# Designing an antibody Fv against a DUF2007 domain

The target, a DUF2007 domain-containing protein from a Flavobacteriaceae bacterium: MNDVFTLLCASNVVEAQRVKASLEENNIFPIIKDESESARLAGFGSTSMMQQVWVAKSDLKKAKSII

The starting antibody Fv: VH: EVQLVESGGGLVQPGGSLRLSCAASGFTFSGSLMTWVRQAPGKGLEWVSYISRNGFIIYYADSVKGRFTISRDNSKNTLYLQMNSLRAEDTAVYYCAREPFGDYSFYLDVWGQGTLVTVSS VL: DIQMTQSPSSLSASVGDRVTITCQASQDIDDDLNWYQQKPGKAPKLLIYDADDLETGVPSRFSGSGSGTDFTFTISSLQPEDIATYYCQQDSYQTSTFGQGTKVEIK

Modelled complex:
Amino acid sequence: MNDVFTLLCASNVVEAQRVKASLEENNIFPIIKDESESARLAGFGSTSMMQQVWVAKSDLKKAKSII
Amino acid sequence: EVQLVESGGGLVQPGGSLRLSCAASGFTFSGSLMTWVRQAPGKGLEWVSYISRNGFIIYYADSVKGRFTISRDNSKNTLYLQMNSLRAEDTAVYYCAREPFGDYSFYLDVWGQGTLVTVSS
Amino acid sequence: DIQMTQSPSSLSASVGDRVTITCQASQDIDDDLNWYQQKPGKAPKLLIYDADDLETGVPSRFSGSGSGTDFTFTISSLQPEDIATYYCQQDSYQTSTFGQGTKVEIK
Repeated sequence: MNDVFTLLCASNVVEAQRVKASLEENNIFPIIKDESESARLAGFGSTSMMQQVWVAKSDLKKAKSII
Repeated sequence: EVQLVESGGGLVQPGGSLRLSCAASGFTFSGSLMTWVRQAPGKGLEWVSYISRNGFIIYYADSVKGRFTISRDNSKNTLYLQMNSLRAEDTAVYYCAREPFGDYSFYLDVWGQGTLVTVSS
Repeated sequence: DIQMTQSPSSLSASVGDRVTITCQASQDIDDDLNWYQQKPGKAPKLLIYDADDLETGVPSRFSGSGSGTDFTFTISSLQPEDIATYYCQQDSYQTSTFGQGTKVEIK
């Protein structure tokens, strides 16, 4: 895949996983990035369980339409 | 017949708040992607905000981010724009517009008539 | 942050003239470019979407072309009812951007 990935949304884990499932039902395969992991690696604990949902640029318009 | 009707515009002082509504009829609102666009008097069009059909995906122009909140109530066929911390440069006619379902495109095929917001001392 | 630059800002032409307006994007937007017409006191009206697709009910004298960063809108034979301001809009990214507009008048 030579496509560039771009941020679709960020939300709590439950919502982000629901978005991921909906995208996969439509043959879009997102990358999930854990914001808590980023804060943890920087020495911060986080009480927020946030995940970023990233999609290929070529899938952005379809992804925005189905969720 | 497909129709969008904005309301809630008016005169407000800087720092004030105002809530705009956009009533939809003649189409399946819950399946539509919705956008706010504004136009300052004598100026061009400025895209303001977008909301996906279920309200999960929301984007804002940098000029309004943190001050404006887009929302929708699909049970009432209504789109909203909550505008806080208003500034003189927010003075404009505000249009709501829809994007066609199923095209995976964000062109705006139906527009309302607009509602005027004036922010002045 | 996508910038959309229209040229010219205004033009004046005679009935029957060919009118050409250009729109340039600050980065590649594929064919995700739409054209709108706005008459004084009215809401904008979609004419062309995805660079070259004519909206239903729009007269065939209107056309569009281009891809990537450079786009052209043409009125093949200007009519009196075509007096308006025309806007391009990119819809390729998370946020959207309009050009600054081109005012078209009759000489």

The site centres on a lysine-rich target helix carrying Lys57, Lys61, Lys62 and Lys64, which leads into Ile67 at the end of the sequence. Beside it lie a strand, from Thr6 to Cys9, and another helix bearing Glu15 and Val19. The light chain (VL) and the heavy chain's (VH) CDR-H3 face the lysines, while CDR-H2 reaches across the strand and Ile67.

Antibody residues are labelled VH or VL and numbered sequentially along each chain; residues without a chain label belong to the target. All structures and changes in binding here are predicted, and none is measured. Each mutant is built on and compared with the running best, initially the starting Fv.

## The lysine-rich helix and its neighbouring strand

VH Tyr59→Arg + VH Tyr104→Phe + VL Asp91→Pro ranks far lower than the starting Fv. Originally, VH Tyr59 in CDR-H2 hydrogen-bonds to the backbone of Leu8 and rests on Lys64, VH Tyr104 in CDR-H3 lies against Lys62 and Ser65, and VL Asp91 in CDR-L3 forms a salt bridge with Lys61. The mutant cannot be placed reliably on the target, so its new contacts are unknown. Removing an acid and adding an arginine plausibly suits this positive surface poorly.

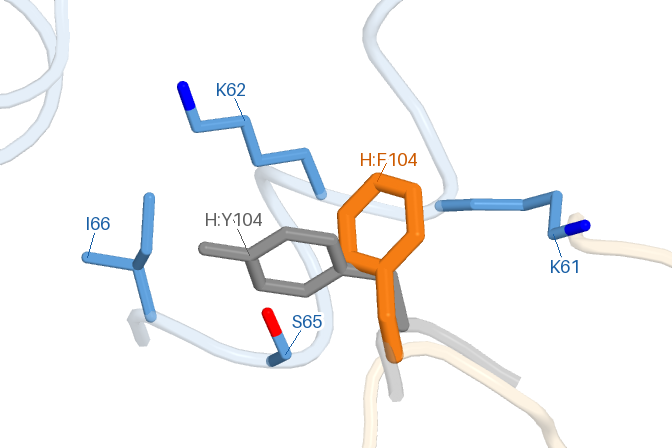
VH Tyr104→Phe beside Lys61, Lys62, Ser65 and Ile66, with the old side chain in gray, the new one in orange and target residues in blue. Here and below, any dashes link polar atoms that lie close in one sampled model; the discussion ignores those that don't recur across predictions.

With VL Ser92→Tyr + VL Gln94→Tyr, computed binding goes down sharply. Both positions sit in CDR-L3. VL Ser92 hydrogen-bonds to Lys57, while VL Gln94 hydrogen-bonds to Thr6 and the Leu7 backbone, leans on Leu60, and reaches Lys64 with its own backbone. No dependable complex emerges with the tyrosines, whose rings may be too bulky for these close polar contacts.

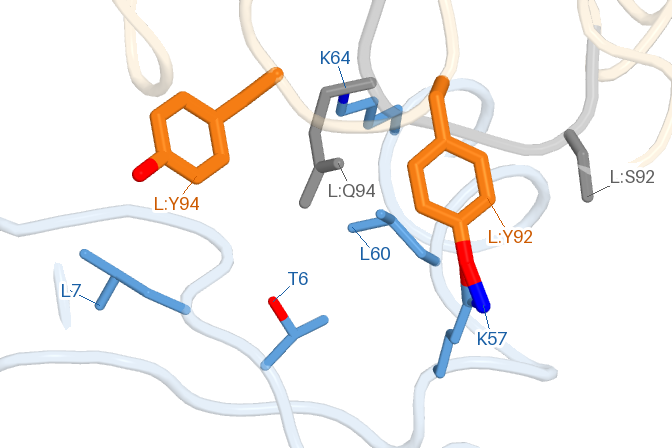
VL Ser92→Tyr + VL Gln94→Tyr near Thr6, Leu7, Lys57, Leu60 and Lys64.

VL Asp32→Trp + VL Asp91→Glu scores far below the running best. VL Asp32, in CDR-L1, lies against Lys61 and shares its charge pairing with VL Asp91. Tryptophan trades an acid for a large ring, and glutamate keeps the charge but extends its reach. Either could disturb the fit around the lysine, though the predicted arrangement is too uncertain to show how.

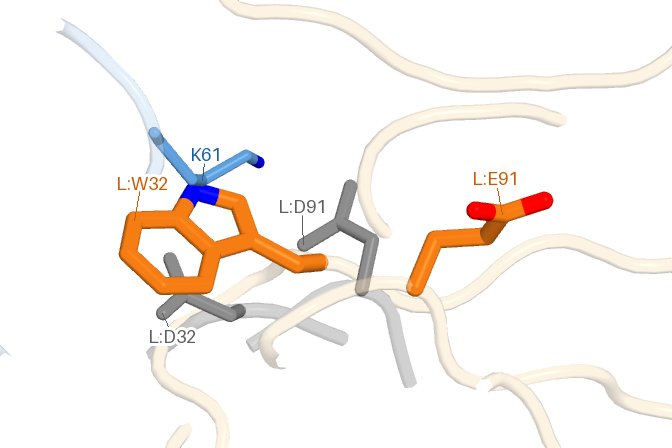
VL Asp32→Trp + VL Asp91→Glu next to Lys61.

Computed binding also goes down a long way for VH Tyr59→Trp + VL Asp32→Trp + VL Gln94→Asp. The original residues link the Fv to Leu8, Lys61 and the Thr6–Leu7 stretch respectively, and the mutant finds no convincing position. Although aspartate might seem a natural choice near lysines, it is shorter than glutamine and lacks the amide NH₂ that can donate a hydrogen bond to a backbone carbonyl.

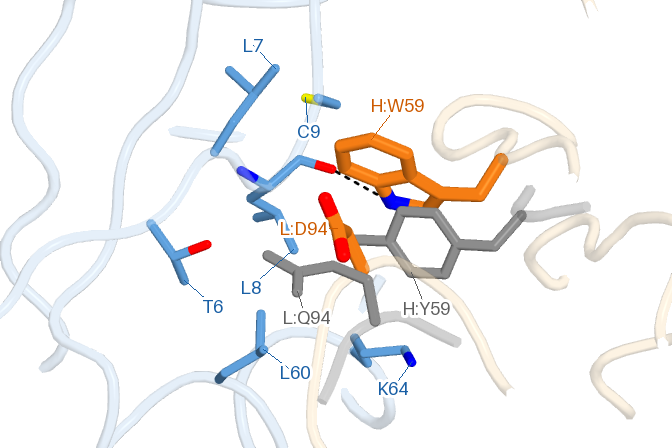
VH Tyr59→Trp + VL Gln94→Asp beside the Thr6–Cys9 strand, Leu60 and Lys64.

VH Phe56→Gln + VH Tyr104→Leu + VL Asp91→Tyr ranks much lower. In the starting Fv, VH Phe56 of CDR-H2 covers a patch formed by Cys9, Ser11, Glu15 and Val19. This mutant makes that side chain polar, removes the ring beside Lys62 and takes an acid away from Lys61. With changes so widely spread and no trustworthy structure, the cause cannot be narrowed down.

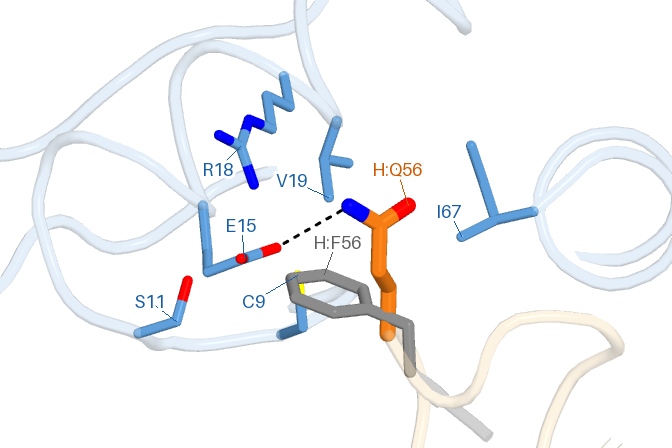
VH Phe56→Gln among Cys9, Ser11, Glu15, Arg18, Val19 and Ile67.

VH Phe106→Glu + VL Gln94→Asn scores below the running best. VH Phe106, in CDR-H3, lies against Lys61 and Lys64, whose charged tips sit on hydrocarbon stems. Glutamate offers a complementary charge but little nonpolar surface for those stems. Asparagine keeps the amide of VL Gln94 but is a carbon shorter, so it may fall short of the strand. Both explanations are tentative, because the placement is again unreliable.

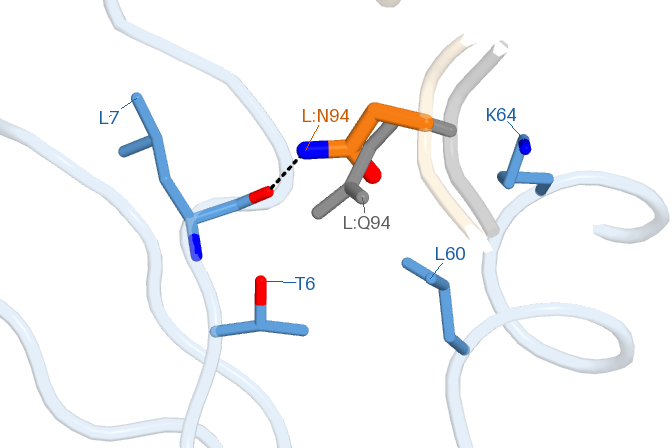
VL Gln94→Asn near Thr6, Leu7, Leu60 and Lys64.

For VH Tyr104→Phe + VL Asp91→Asn + VL Gln94→Asn, computed binding goes down steeply. Each change looks mild: a hydroxyl removed near Lys62 and Ser65, a charge neutralised at Lys61, and an amide shortened at the strand. Yet the complex no longer takes a well-defined form. Similar-looking side chains can be poor substitutes where a contact depends on charge or reach.

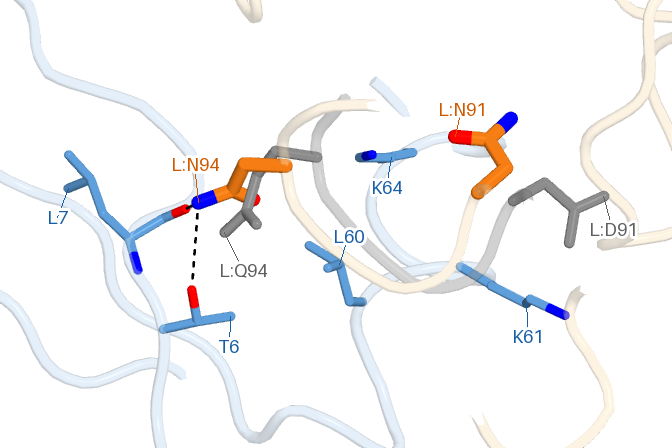
VL Asp91→Asn + VL Gln94→Asn with Thr6, Leu7, Leu60, Lys61 and Lys64.

VH Tyr59→Thr + VL Ser92→Thr ranks well below the starting Fv. Both keep a hydroxyl, but threonine at VH 59 probably cannot span the distance tyrosine covers to the Leu8 backbone. At VL 92, the extra methyl might crowd the loop beside Lys57. The prediction settles on no clear arrangement that would test either idea.

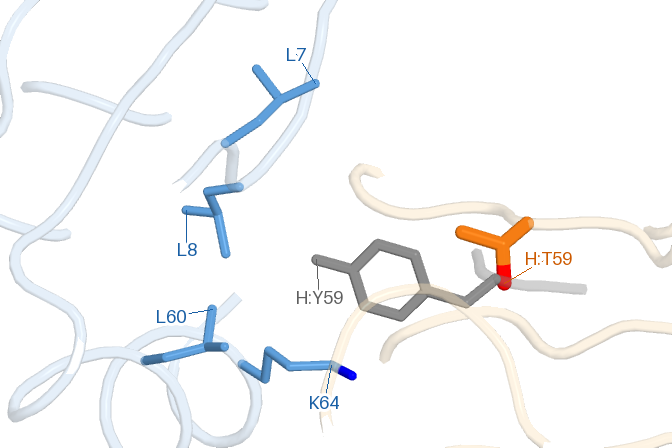
VH Tyr59→Thr facing Leu7, Leu8, Leu60 and Lys64.

## Around Ile67 and along the helix

VH Ser52→Ala + VL Asp32→Gly sends computed binding far down. VH Ser52, in CDR-H2, hydrogen-bonds to the backbone of Ile67, which alanine's methyl cannot do. Glycine at VL 32 gives up both the salt bridge and the close fit with Lys61. The mutant's position on the target is uncertain, and the two losses cannot be separated.

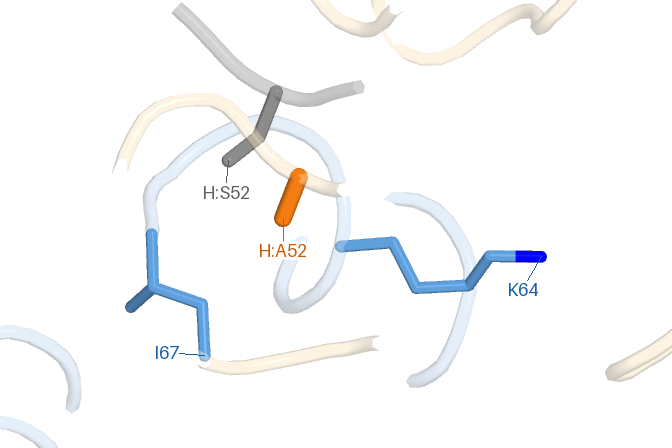
VH Ser52→Ala near Lys64 and Ile67.

VH Asn54→Val + VH Phe56→Arg + VH Tyr59→Trp ranks lower, this time with contacts that can be read. VH Val54 only grazes Ile67, as the asparagine did. VH Arg56 keeps contact with Val19, meets Ile67 and hydrogen-bonds to Ser22, but leaves Cys9, Ser11 and Glu15. VH Trp59 retains a hydrogen bond to the Leu8 backbone and lies along Leu7 and Leu8 in place of Lys64.

Elsewhere, VH Leu33 in CDR-H1 loses Ser65, and VH Tyr50 in CDR-H2 loses its hydrogen bond to the Lys64 backbone. The new contacts apparently do not repay a looser hold on the helix.

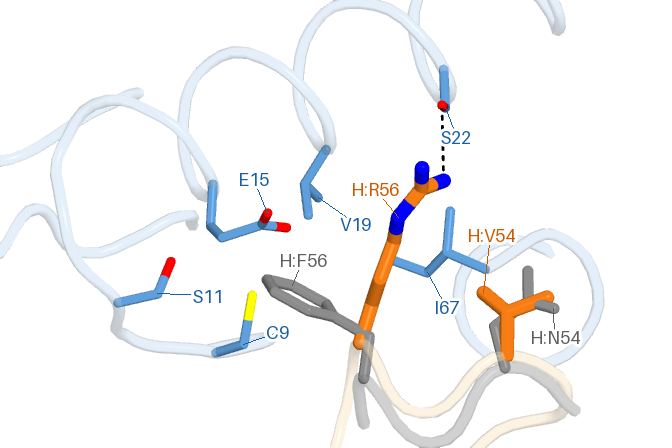
VH Asn54→Val + VH Phe56→Arg with Cys9, Ser11, Glu15, Val19, Ser22 and Ile67.

VH Tyr104→Leu + VL Ser92→Ile scores far below the running best. Leucine replaces the flat ring against Lys62 and Ser65 with a branched side chain, and isoleucine removes a hydroxyl facing Lys57. No credible complex results. Since tyrosine, threonine and isoleucine at VL 92 all appear in such mutants, that position may have room only for something small.

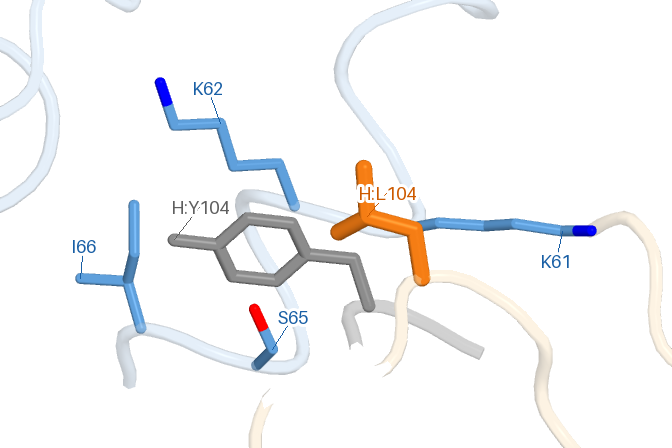
VH Tyr104→Leu beside Lys61, Lys62, Ser65 and Ile66.

With VL Asp32→Glu + VL Asp91→Asn, computed binding goes down heavily and the Fv's placement is unresolved. Both original aspartates pair with Lys61; now one is lengthened and the other neutral. Like VL Asp32→Trp + VL Asp91→Glu, this leaves a lone glutamate, which suggests that simply having an acid nearby is not enough.

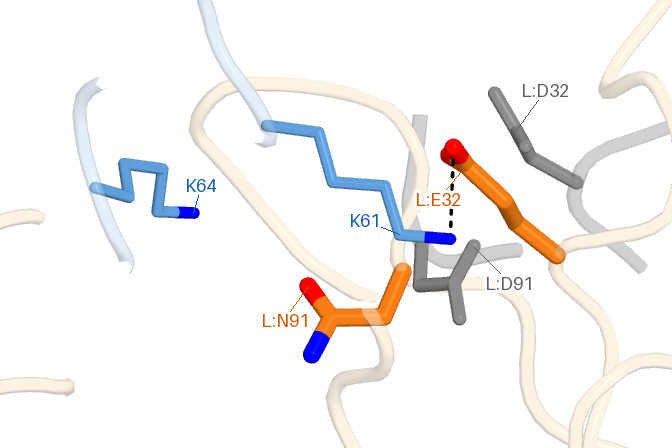
VL Asp32→Glu + VL Asp91→Asn near Lys61 and Lys64.

## The heavy-chain loops and their light-chain neighbour

VH Ser52→Gly + VH Asn54→Ser ranks higher and becomes the running best. Glycine gives up the serine's hydrogen bond to the Ile67 backbone, and both new residues merely brush Ile67, so these contacts do not explain the gain. Smaller side chains and glycine's flexibility may let CDR-H2 settle more comfortably. That hydrogen bond is evidently dispensable here, which casts more suspicion on VL Asp32→Gly in the earlier VH Ser52→Ala mutant.

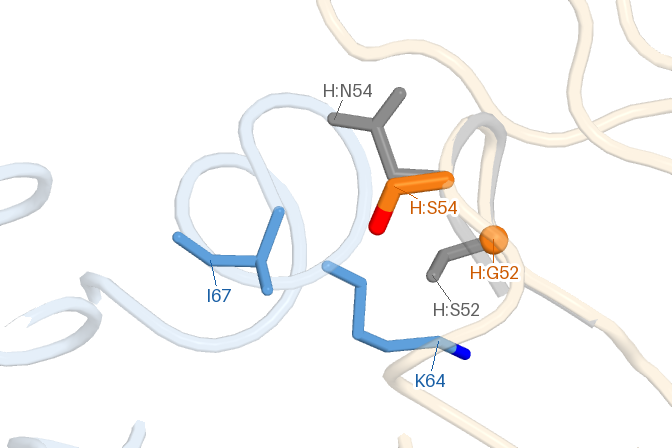
VH Ser52→Gly + VH Asn54→Ser beside Lys64 and Ile67.

Adding VH Phe56→Ile + VH Tyr104→Phe + VH Phe106→Met makes computed binding go up again, and all three are carried forward. VH Ile56 keeps Glu15, Val19 and Ile67, which the phenylalanine touches in the previous running best, but releases Cys9 and Ser11. VH Phe104 stays on Lys62 and lets go of Ser65, while VH Met106 preserves the contacts with Lys61 and Lys64.

The new contacts appear nearby: VH Arg53 now rests against Ile67, and VH Ser54 forms a backbone-to-backbone hydrogen bond with it. CDR-H2 may be closing more snugly on the target's end, though no single mutation can take the credit. VH Tyr104→Phe also appeared in two much lower-ranked mutants, so their other mutations now look the likelier cause.

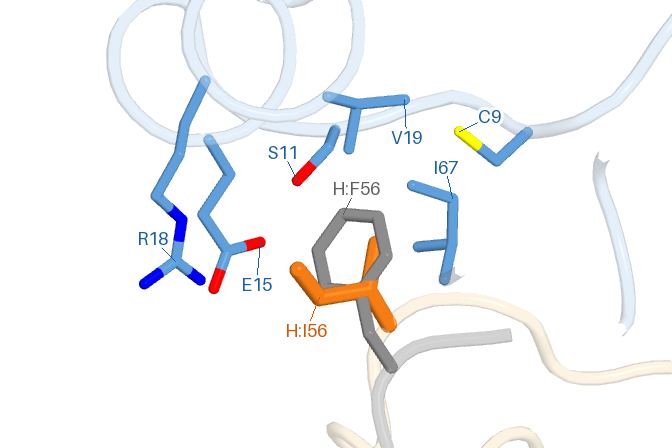
VH Phe56→Ile among Cys9, Ser11, Glu15, Arg18, Val19 and Ile67.

VH Tyr59→Asn + VL Tyr93→Leu scores far below this new running best. VH Asn59 makes no lasting target contact, forfeiting the tyrosine's hold on Leu8 and Lys64. In CDR-L3, VL Leu93 keeps the backbone hydrogen bond to Lys64 but loses the ring's contact with Lys57.

VL Asp50 gains a salt bridge with Lys61, and VH Ile56 takes over contact with Cys9 from VH Ile57. However, VH Leu33 again loses Ser65 and VH Tyr50 its hydrogen bond to Lys64. The tyrosines may help seat the whole interface, something the added salt bridge does not make up for.

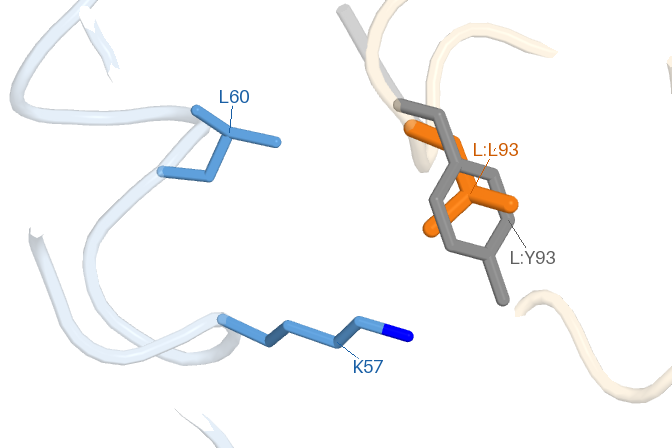
VL Tyr93→Leu next to Lys57 and Leu60.

## What this target wants from a binder

The best design overall carries VH Ser52→Gly + VH Asn54→Ser + VH Phe56→Ile + VH Tyr104→Phe + VH Phe106→Met, with VL unchanged. It ranks far higher than the starting Fv, and its interface is predicted with confidence.

Its sequence: VH: EVQLVESGGGLVQPGGSLRLSCAASGFTFSGSLMTWVRQAPGKGLEWVSYIGRSGIIIYYADSVKGRFTISRDNSKNTLYLQMNSLRAEDTAVYYCAREPFGDFSMYLDVWGQGTLVTVSS VL: DIQMTQSPSSLSASVGDRVTITCQASQDIDDDLNWYQQKPGKAPKLLIYDADDLETGVPSRFSGSGSGTDFTFTISSLQPEDIATYYCQQDSYQTSTFGQGTKVEIK

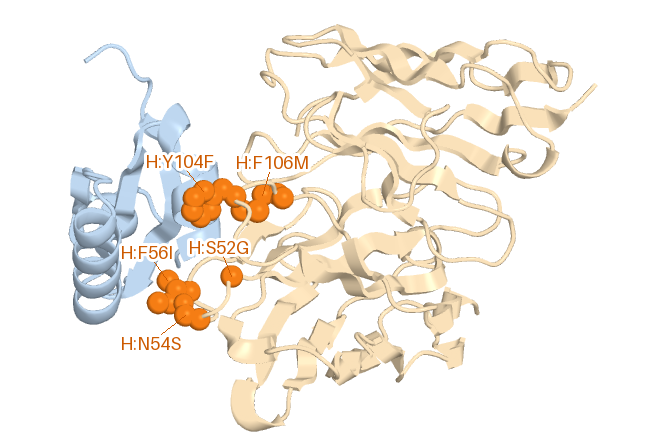
The whole final complex, with the target in pale blue, the Fv in pale orange and side chains that differ from the start as orange spheres.

The predictions favor a precise polar fit from the light chain: aspartates at VL 32 and 91 for Lys61, a small serine at VL 92 for Lys57, and a full-length glutamine at VL 94 for Thr6 and Leu7. Every mutant touching these positions ranks lower, although mutations always come in groups, so individual roles remain inferences. The predictions also favor keeping VH Tyr59 between Leu8 and Lys64, VL Tyr93 against Lys57, and the hold of VH Leu33 and VH Tyr50 on Ser65 and Lys64.

The room for improvement seen here lies in VH. Higher-ranked designs have small residues at VH 52 and 54 near Ile67, a hydrophobic side chain at VH 56 over Val19, and nonpolar surface at VH 104 and 106 along the lysine stems. The changes to avoid, on these predictions, are neutralising or resizing the Lys61 partners, adding bulk at VL 92, shortening or enlarging VL 94, and putting polar or charged side chains at VH 56 or 106.